The starting design was a 120-residue nanobody set against a DUF1971 domain-containing protein from Sphingomonadales.

Target sequence: MTEPYKSTPEFDQDSLPDALRKAHSTKEGVWGLLVVGKGAVRLVFHEPRREVSVRPGQPAVIPPQAVHHVETDGPMLMHVEFHTHDPSSAAG

Starting nanobody: EVQLVESGGGLVQAGGSLRLSCAASGFTVDDYQMTWYRQAPGKEREWVAAILYGGITAYADSVKGRFTISRDNSKNTVYLQMNSLKPEDTAVYYCNVFDIDDHGRVTEYWGQGTQVTVSS

A model of the two together, with the target as the first chain:
Amino acid sequence: MTEPYKSTPEFDQDSLPDALRKAHSTKEGVWGLLVVGKGAVRLVFHEPRREVSVRPGQPAVIPPQAVHHVETDGPMLMHVEFHTHDPSSAAG
Amino acid sequence: EVQLVESGGGLVQAGGSLRLSCAASGFTVDDYQMTWYRQAPGKEREWVAAILYGGITAYADSVKGRFTISRDNSKNTVYLQMNSLKPEDTAVYYCNVFDIDDHGRVTEYWGQGTQVTVSS
């Protein structure tokens, strides 16, 4: 896993901003990595529509400009890391 | 200073059209994701439409095919074209932008809203 150039604070099911619960994306050239510390979240990509259950130890890659949102179902802890290249292509 | 100012609301009969404008200052609309929300009396604020990076648009199911979000970078303005209006579209419409800063913090900015009233 390469090092991100920035990361969000940790969010729980109450502090996750509404902006991330609705359709959004990253900029061109910017990869997101959704990291779950506790519980699970559902990462929903819009086109084509698919869902990923994200759990501890199983971070999910968000490709540049992919439209997505996050859904929660109960207690969880998560954060998002930002990278300038595909974080899954490195040792992690 | 970030400011968002909505305009273009009013009273219109069902089946009619309105175009809302969101004039932005303090940032460039093309550099951010811009969103329209609405709130009817006694209801929670409802997400309506967004224009994302690369000009990609997204819509709530209740407005698909009737509403179109767009932007004009030369005027630093985002629009919501609302066609085939229904009484249930009656609400205050708000423009919104969010930012993720260098420390990863999410900050949202809201306009004061513009009233849309659709009579039957």

Residues are numbered sequentially along each chain, not by an antibody scheme. Every structure and outcome here was computed, and none was measured.

The nanobody's Gln33, in CDR1, lay against target His24 and hydrogen-bonded to Ser25. In CDR2, Leu52, Tyr53 and Ile56 together covered the target loop from Ala23 to Lys27 and the neighbouring Val67, while framework Trp47 rested on Lys22 and Ala23. In CDR3, Phe98 met target Ala19 and His24, Val106 met Pro17, and the backbones of Ile100 and Asp101 hydrogen-bonded to Lys6. This design was the initial lead. Mutated residues below always belong to the nanobody.

## Mutant 1

The mutations were Tyr53 to Glu, Phe98 to Leu, Asp101 to Asn and Gly104 to Arg. Tyr53 had covered target Ser25 through Lys27, Phe98 and Asp101 had held the CDR3 contacts just described, and Gly104 had skirted Ser7 through Pro9. The combination was expected to reduce affinity sharply. Glu53 reached only Lys27, Leu98 shifted to Pro17, and Ile100 lost its hold on Lys6 and Phe82. New hydrogen bonds from Asn101 and His103 apparently did not compensate.

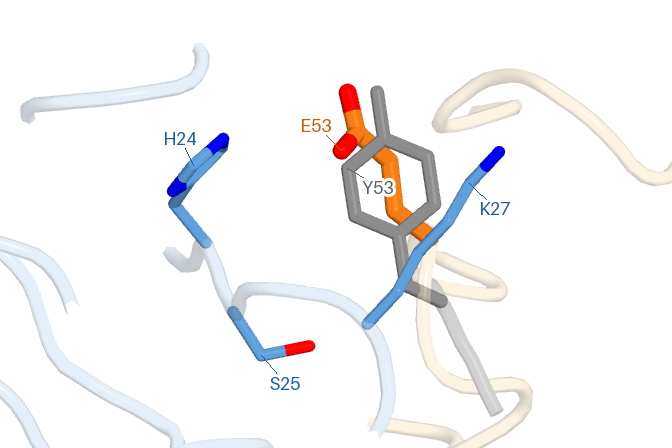
Tyr53 to Glu near target His24, Ser25 and Lys27, with the old binder overlaid on the new pose, the old side chain gray, the new one orange and target residues blue. Throughout, dashed lines are the polar contacts of just the one model drawn; only those that persist from model to model count as bonds in the text.

## Mutant 2

Gly54 to Ala, Phe98 to Ala, Asp102 to Gln and Gly104 to Thr came together. Only Phe98, on target Ala19 and His24, had made substantial contact. The mutant was less likely to bind, by the model. Ala98 found no lasting partner, and Ile100 again left Lys6 and Phe82. Removing a large hydrophobic side chain plausibly left a gap.

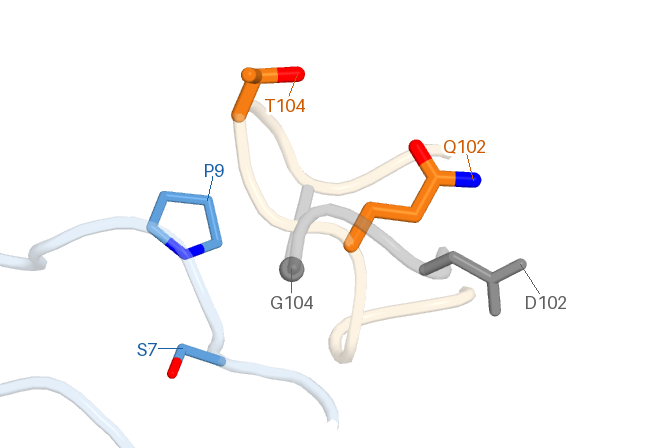
Gly104 to Thr and Asp102 to Gln near target Ser7 and Pro9, with the old binder overlaid on the new pose.

## Mutant 3

Leu52 to Phe altered the residue lying on target Ala23, His24 and Val67, and Phe98 to Leu the one on Ala19 and His24. The pair was predicted to be tolerated, with no clear gain, and was not kept. Phe52 added contact with Ser25, while Leu98 retained only Ala19. Both sites stayed bulky and hydrophobic, which may explain the even result.

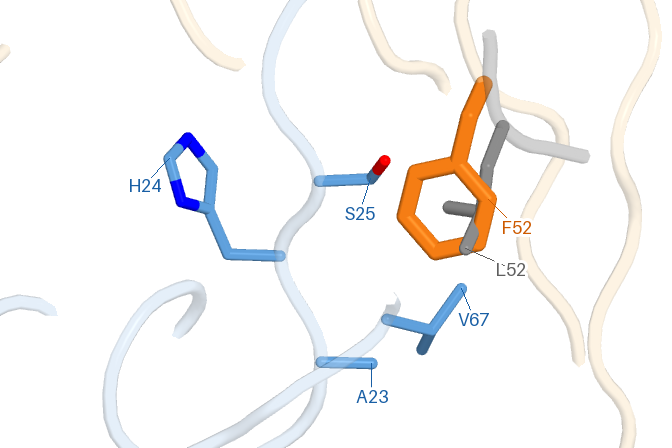
Leu52 to Phe beside target Ala23, His24, Ser25 and Val67.

## Mutant 4

Ile56 to Val shortened the side chain on target Val67, and Val106 to Pro replaced the one on Pro17. These mutations were predicted to stabilize the complex, and the mutant became the current lead. Val56 still met Val67, while Pro106 spread across Pro9, Phe11 and Pro17. Proline's nonpolar ring suits such a cluster of rings and may also have stiffened CDR3. Gln33 now hydrogen-bonded to His24.

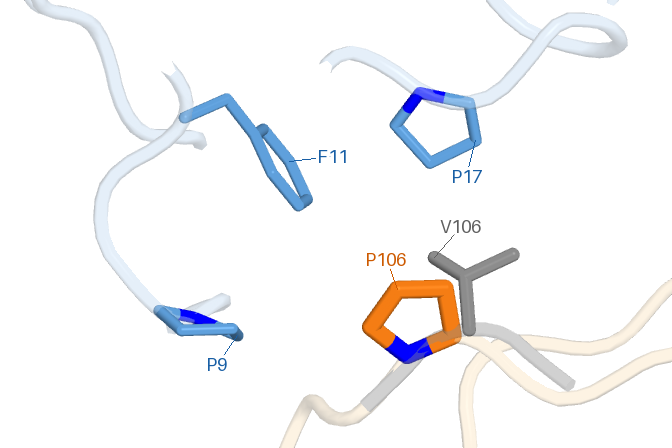
Val106 to Pro beside target Pro9, Phe11 and Pro17.

## Mutant 5

Ile100 to Val was paired with Arg105 to Lys. In the current lead, Ile100 touched target Thr8 and Phe82 and bonded to Lys6 through its backbone, whereas Arg105 only grazed Pro9. The pair was expected to hurt badly. Val100 kept the packing but lost the Lys6 bond. A hydrogen bond from framework Tyr37 to target Asp18 also went, although Arg45 formed a salt bridge there. Even conservative mutations may have displaced the loop.

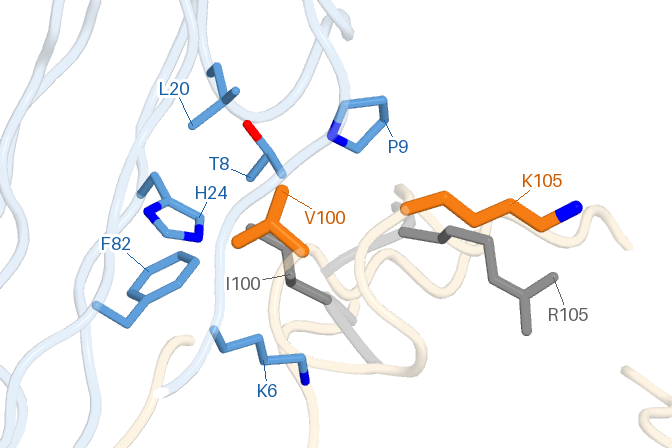
Ile100 to Val and Arg105 to Lys near target Lys6, Thr8, Pro9 and Phe82.

## Mutant 6

Arg105 to Phe and Pro106 to Gly changed a residue at the edge of target Pro9 and its neighbour on Pro9, Phe11 and Pro17. A large loss of affinity was predicted. Neither new residue kept a stable contact, and Ile100 lost its bond to Lys6. Glycine offers no side chain and much backbone freedom, so it probably removed both packing and rigidity.

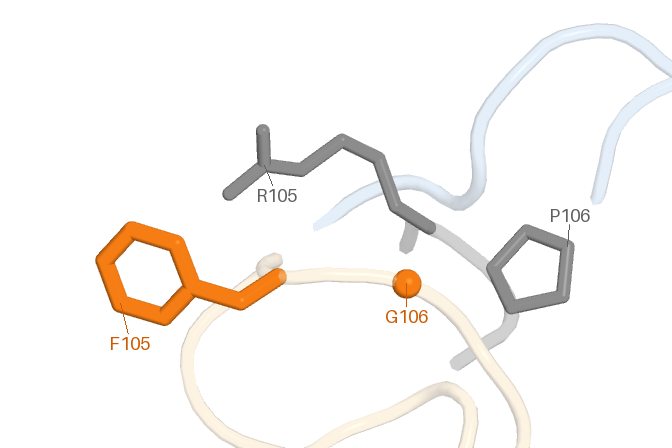
Pro106 to Gly and Arg105 to Phe, with the old binder overlaid on the new pose and no target residue near enough to draw.

## Mutant 7

Gln33 to Asn was combined with Val56 back to Ile. Gln33 had hydrogen-bonded to target His24 and the Ala23 backbone, and Val56 had touched Val67. The model made this mutant less likely to bind than the current lead. Ile56 still met Val67, but Asn33 bonded to the Ser25 backbone instead, and Tyr37 lost Asp18. The shorter amide perhaps could not reach the earlier partners.

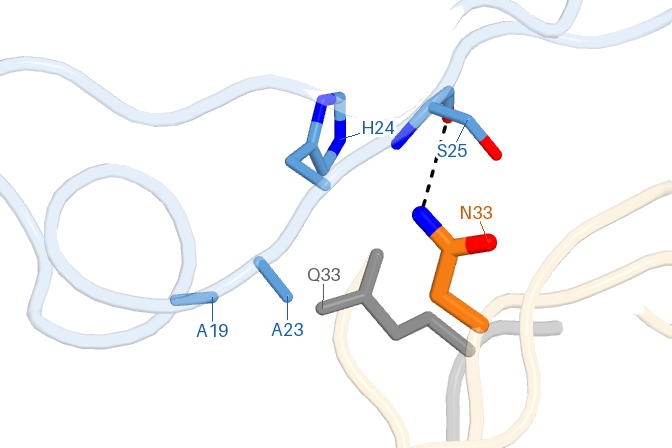
Gln33 to Asn near target Ala23, His24 and Ser25.

## Mutant 8

Tyr53 to Leu and Phe98 to Asp removed aromatic rings from target Lys27 and from Pro17, Ala19 and His24, respectively. The change was predicted to be severely damaging. Leu53 met Thr26 and Lys27, but Asp98 scarcely reached the target, and Ile100 lost its bond to Lys6. A carboxylate is costly to bury against a largely nonpolar patch, making Asp98 the likelier culprit.

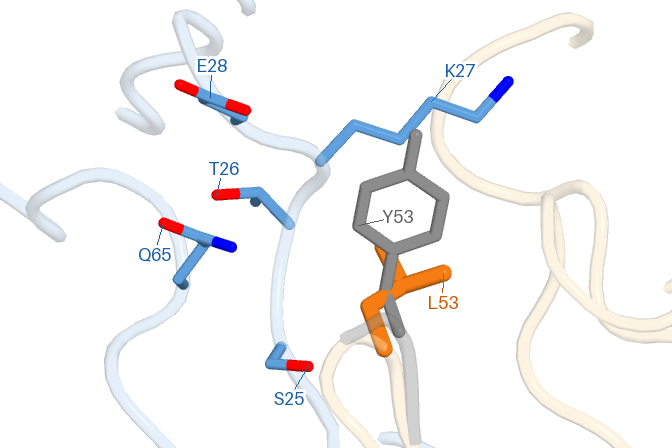
Tyr53 to Leu near target Ser25, Thr26 and Lys27.

## Mutant 9

This mutant carried Asp31 to Gly, Gln33 to Ala, Tyr53 to Lys and Asp101 to Val. Asp31 had brushed target Lys27, Tyr53 had lain against it, Gln33 had bonded to Ala23 and His24, and Asp101 to Lys6. The set was predicted to destabilize the complex greatly, and the model could not place the nanobody reliably. Alanine cannot make side-chain hydrogen bonds and Lys53 might repel Lys27, but no contacts could confirm either explanation.

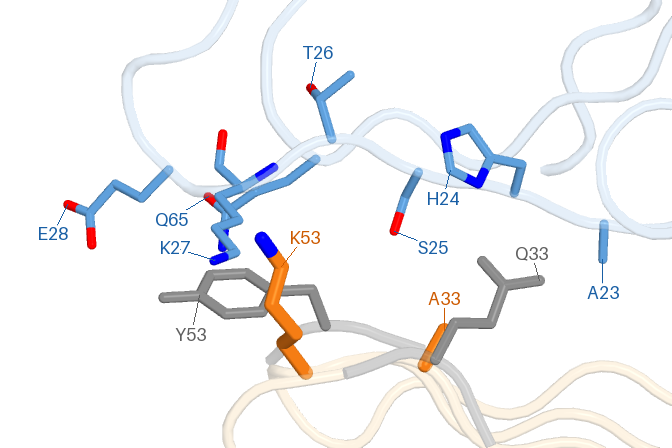
Tyr53 to Lys and Gln33 to Ala, overlaid on the earlier design's pose near target Ala23, His24 and Lys27.

## Mutant 10

Leu52 to Ser changed the side chain on target Ala23, His24 and Val67, while Asp101 to Trp changed a residue whose backbone bonded to Lys6. The mutant was far less likely to bind, by the model, and its placement was uncertain. Serine may have been too small and polar for its patch, or tryptophan too bulky for the loop.

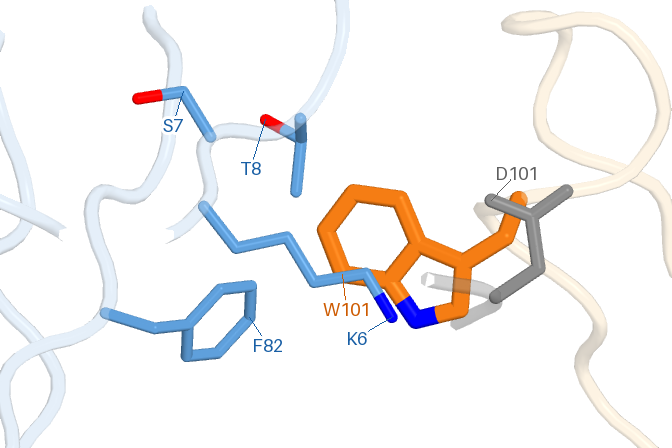
Asp101 to Trp near target Lys6, Ser7, Thr8 and Phe82.

## Mutant 11

Gln33 to Ser, Tyr53 to Gln, Asp102 to Tyr and Gly104 to Tyr were made together. Gln33 had bonded to target Ala23 and His24, Tyr53 had touched Lys27, and the others had bordered the stretch from Lys6 to Pro9. Predicted affinity fell steeply, and no dependable binding arrangement emerged. Shrinking established contacts while crowding CDR3 with rings could account for this.

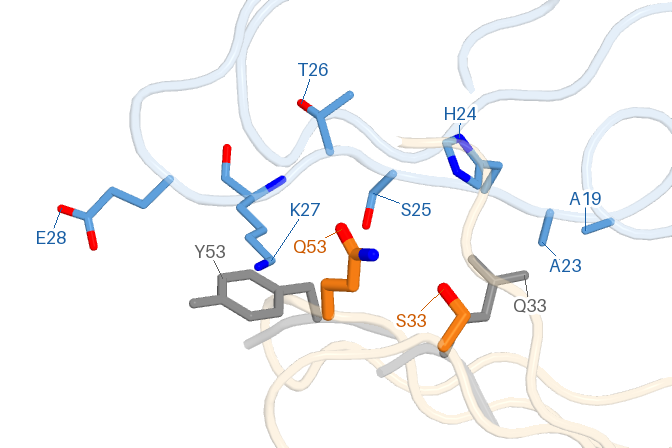
Tyr53 to Gln and Gln33 to Ser near target Ala23, His24, Ser25 and Lys27.

## Mutant 12

Asp101 to Glu lengthened a residue bonded through its backbone to target Lys6, and His103 to Tyr replaced one grazing Ser7. These mutations were expected to hurt considerably. Glu101 actually gained a hydrogen bond to Tyr5 and packing on Lys6 and Phe82, but Tyr103 found no partner and Ile100 lost its Lys6 bond. The local gains may have come at the expense of the loop's position.

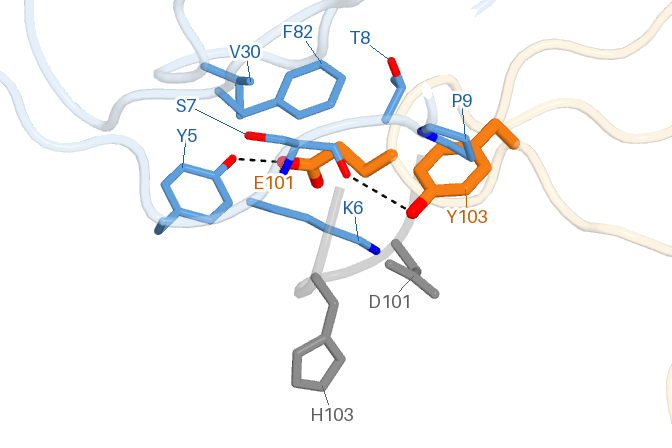
Asp101 to Glu and His103 to Tyr near target Tyr5, Lys6, Ser7 and Phe82, with the old binder overlaid on the new pose.

## Mutant 13

Ala58 to Val and Asp102 to Glu enlarged residues that had only just reached target Ala23 and Lys6, respectively. The pair was expected to enhance affinity, and both were carried into the current lead. Val58 now sat against Ala23, while Glu102 remained peripheral. Valine's extra methyl groups probably filled a small gap, although it was not tested alone.

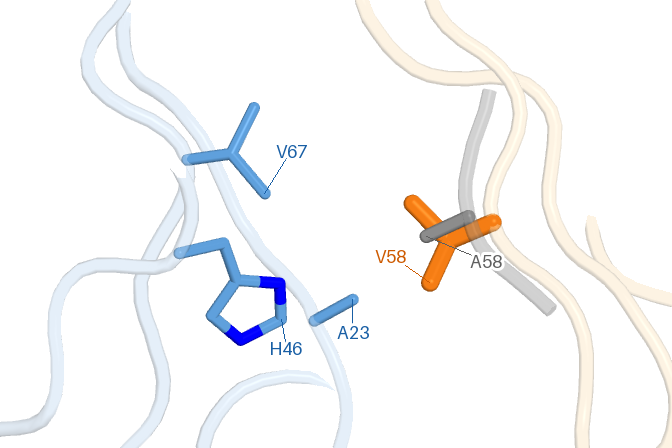
Ala58 to Val near target Ala23, His46 and Val67.

## Mutant 14

The mutations were Asp31 to Ala, Leu52 to Ile, Ile100 to Leu and Arg105 to Leu. Leu52 had covered target Ala23, His24 and Val67, Ile100 had engaged Lys6, Thr8 and Phe82, and Asp31 and Arg105 had been marginal. The model rated the combination highly damaging. Leu100 preserved the contacts at its position and Leu105 gained Pro9, but Ile52 touched only Val67. Isoleucine's branch near the backbone may fit poorly here, though the contacts hardly explain so large a drop.

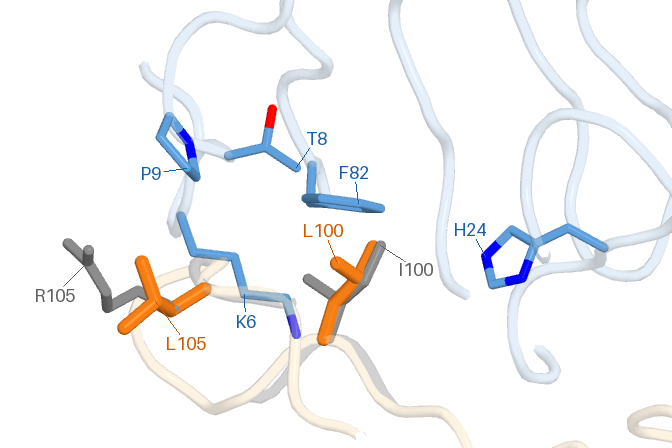
Ile100 to Leu and Arg105 to Leu near target Lys6, Thr8, Pro9 and Phe82.

## Mutant 15

Tyr32 to Glu, Gln33 to Glu, Val56 to Arg and Asp99 to Tyr were introduced together. Tyr32 and Asp99 had lacked lasting contacts, Gln33 had bonded to target Ala23 and His24, and Val56 by now only brushed Val67. The set was predicted to be advantageous and became the current lead. Glu32 formed a salt bridge with Lys27, and Arg56 another with Glu47. Glu33 lay on His24 and hydrogen-bonded to the backbone and side chain of Ser25, while Tyr99 made no stable contact. Matching charges at underused positions probably helped, but no single mutation could be credited.

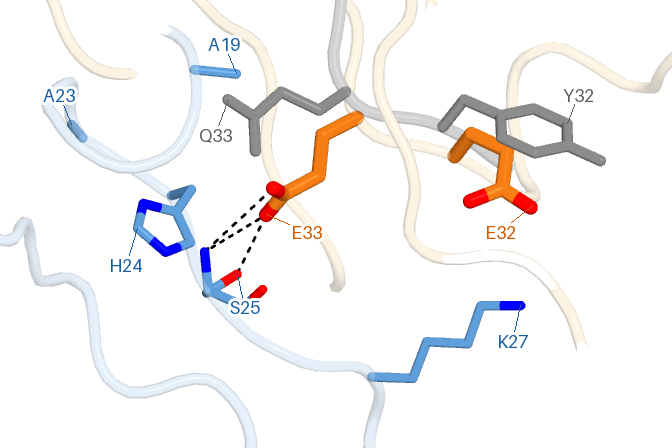
Gln33 to Glu and Tyr32 to Glu near target His24, Ser25 and Lys27.

## Mutant 16

Leu52 to Met replaced the side chain on target His24 and Val67, and Gly104 to Ser the residue skirting Lys6 through Pro9. The pair was predicted to destabilize the complex markedly. Met52 added Ala23 and Ser104 bonded to the Ser7 backbone, but Glu32 lost Lys27, Phe98 lost Leu20 and Asp101 lost Lys6. The new contacts apparently came with a costly shift across the interface.

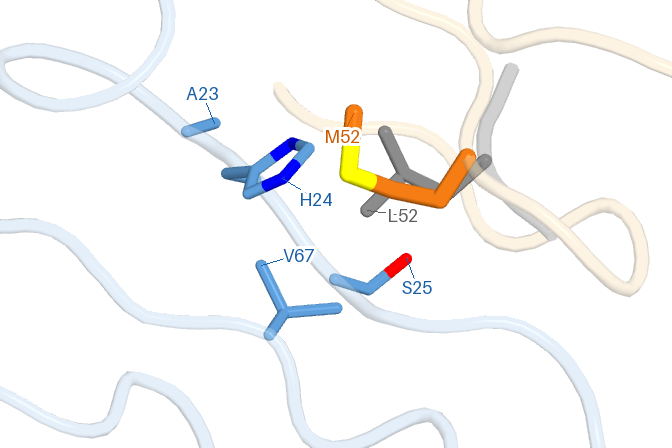
Leu52 to Met beside target Ala23, His24, Ser25 and Val67.

## Mutant 17

Phe98 to Tyr added a hydroxyl to the ring on target Pro17, Ala19 and Leu20, and Gly104 to His added a side chain beside Lys6 through Pro9. The mutant was expected to have much lower affinity. His104 touched Lys6, but Tyr98 lost Leu20, and the Glu32 and Arg56 salt bridges both broke. The hydroxyl may have suited the nonpolar patch poorly, or the loop may have needed glycine's flexibility.

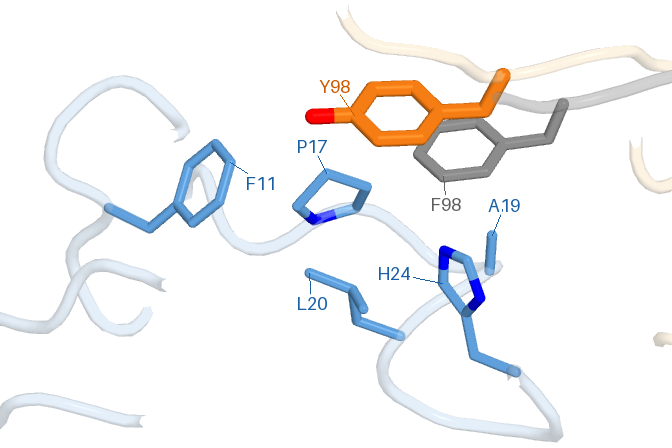
Phe98 to Tyr near target Pro17, Ala19, Leu20 and His24.

## What the target favors

Mutant 15 was the best design overall, with a confidently modelled interface and a much better predicted chance of binding than the start. It carried Glu32, Glu33, Arg56, Val58, Tyr99, Glu102 and Pro106.

Final nanobody: EVQLVESGGGLVQAGGSLRLSCAASGFTVDDEEMTWYRQAPGKEREWVAAILYGGRTVYADSVKGRFTISRDNSKNTVYLQMNSLKPEDTAVYYCNVFYIDEHGRPTEYWGQGTQVTVSS

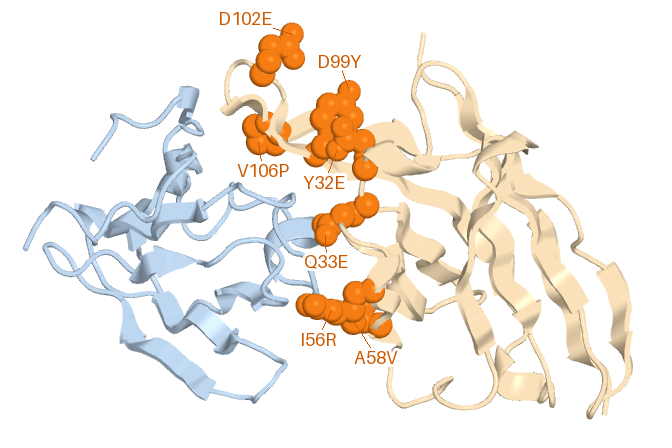
The final complex, with the target pale blue, the nanobody pale orange and side chains that differ from the start as orange spheres.

The predictions favored a hydrophobic centre with complementary charges around it. In CDR3, that meant Phe98 on target Pro17, Ala19 and Leu20, Ile100 on Thr8 and Phe82, and Pro106 on Pro9, Phe11 and Pro17, with the backbones of residues 100 and 101 bonded to Lys6. Along the target's Lys22 to Lys27 loop, they favored Trp47, Tyr53, a bulky Leu or Phe at 52 and a compact Val at 58. Position 33 suited a hydrogen-bonding side chain as long as Gln or Glu. An acid at nanobody position 32 matched target Lys27, and a base at 56 matched Glu47.

The predictions argued against small or polar residues at 52 and 98, glycine at 106, and changes that pulled CDR3 off Lys6. Every mutant that replaced Tyr53, Ile100, Asp101 or Gly104 also fared worse, although always with other mutations present. New local contacts were a poor guide when established ones were lost elsewhere.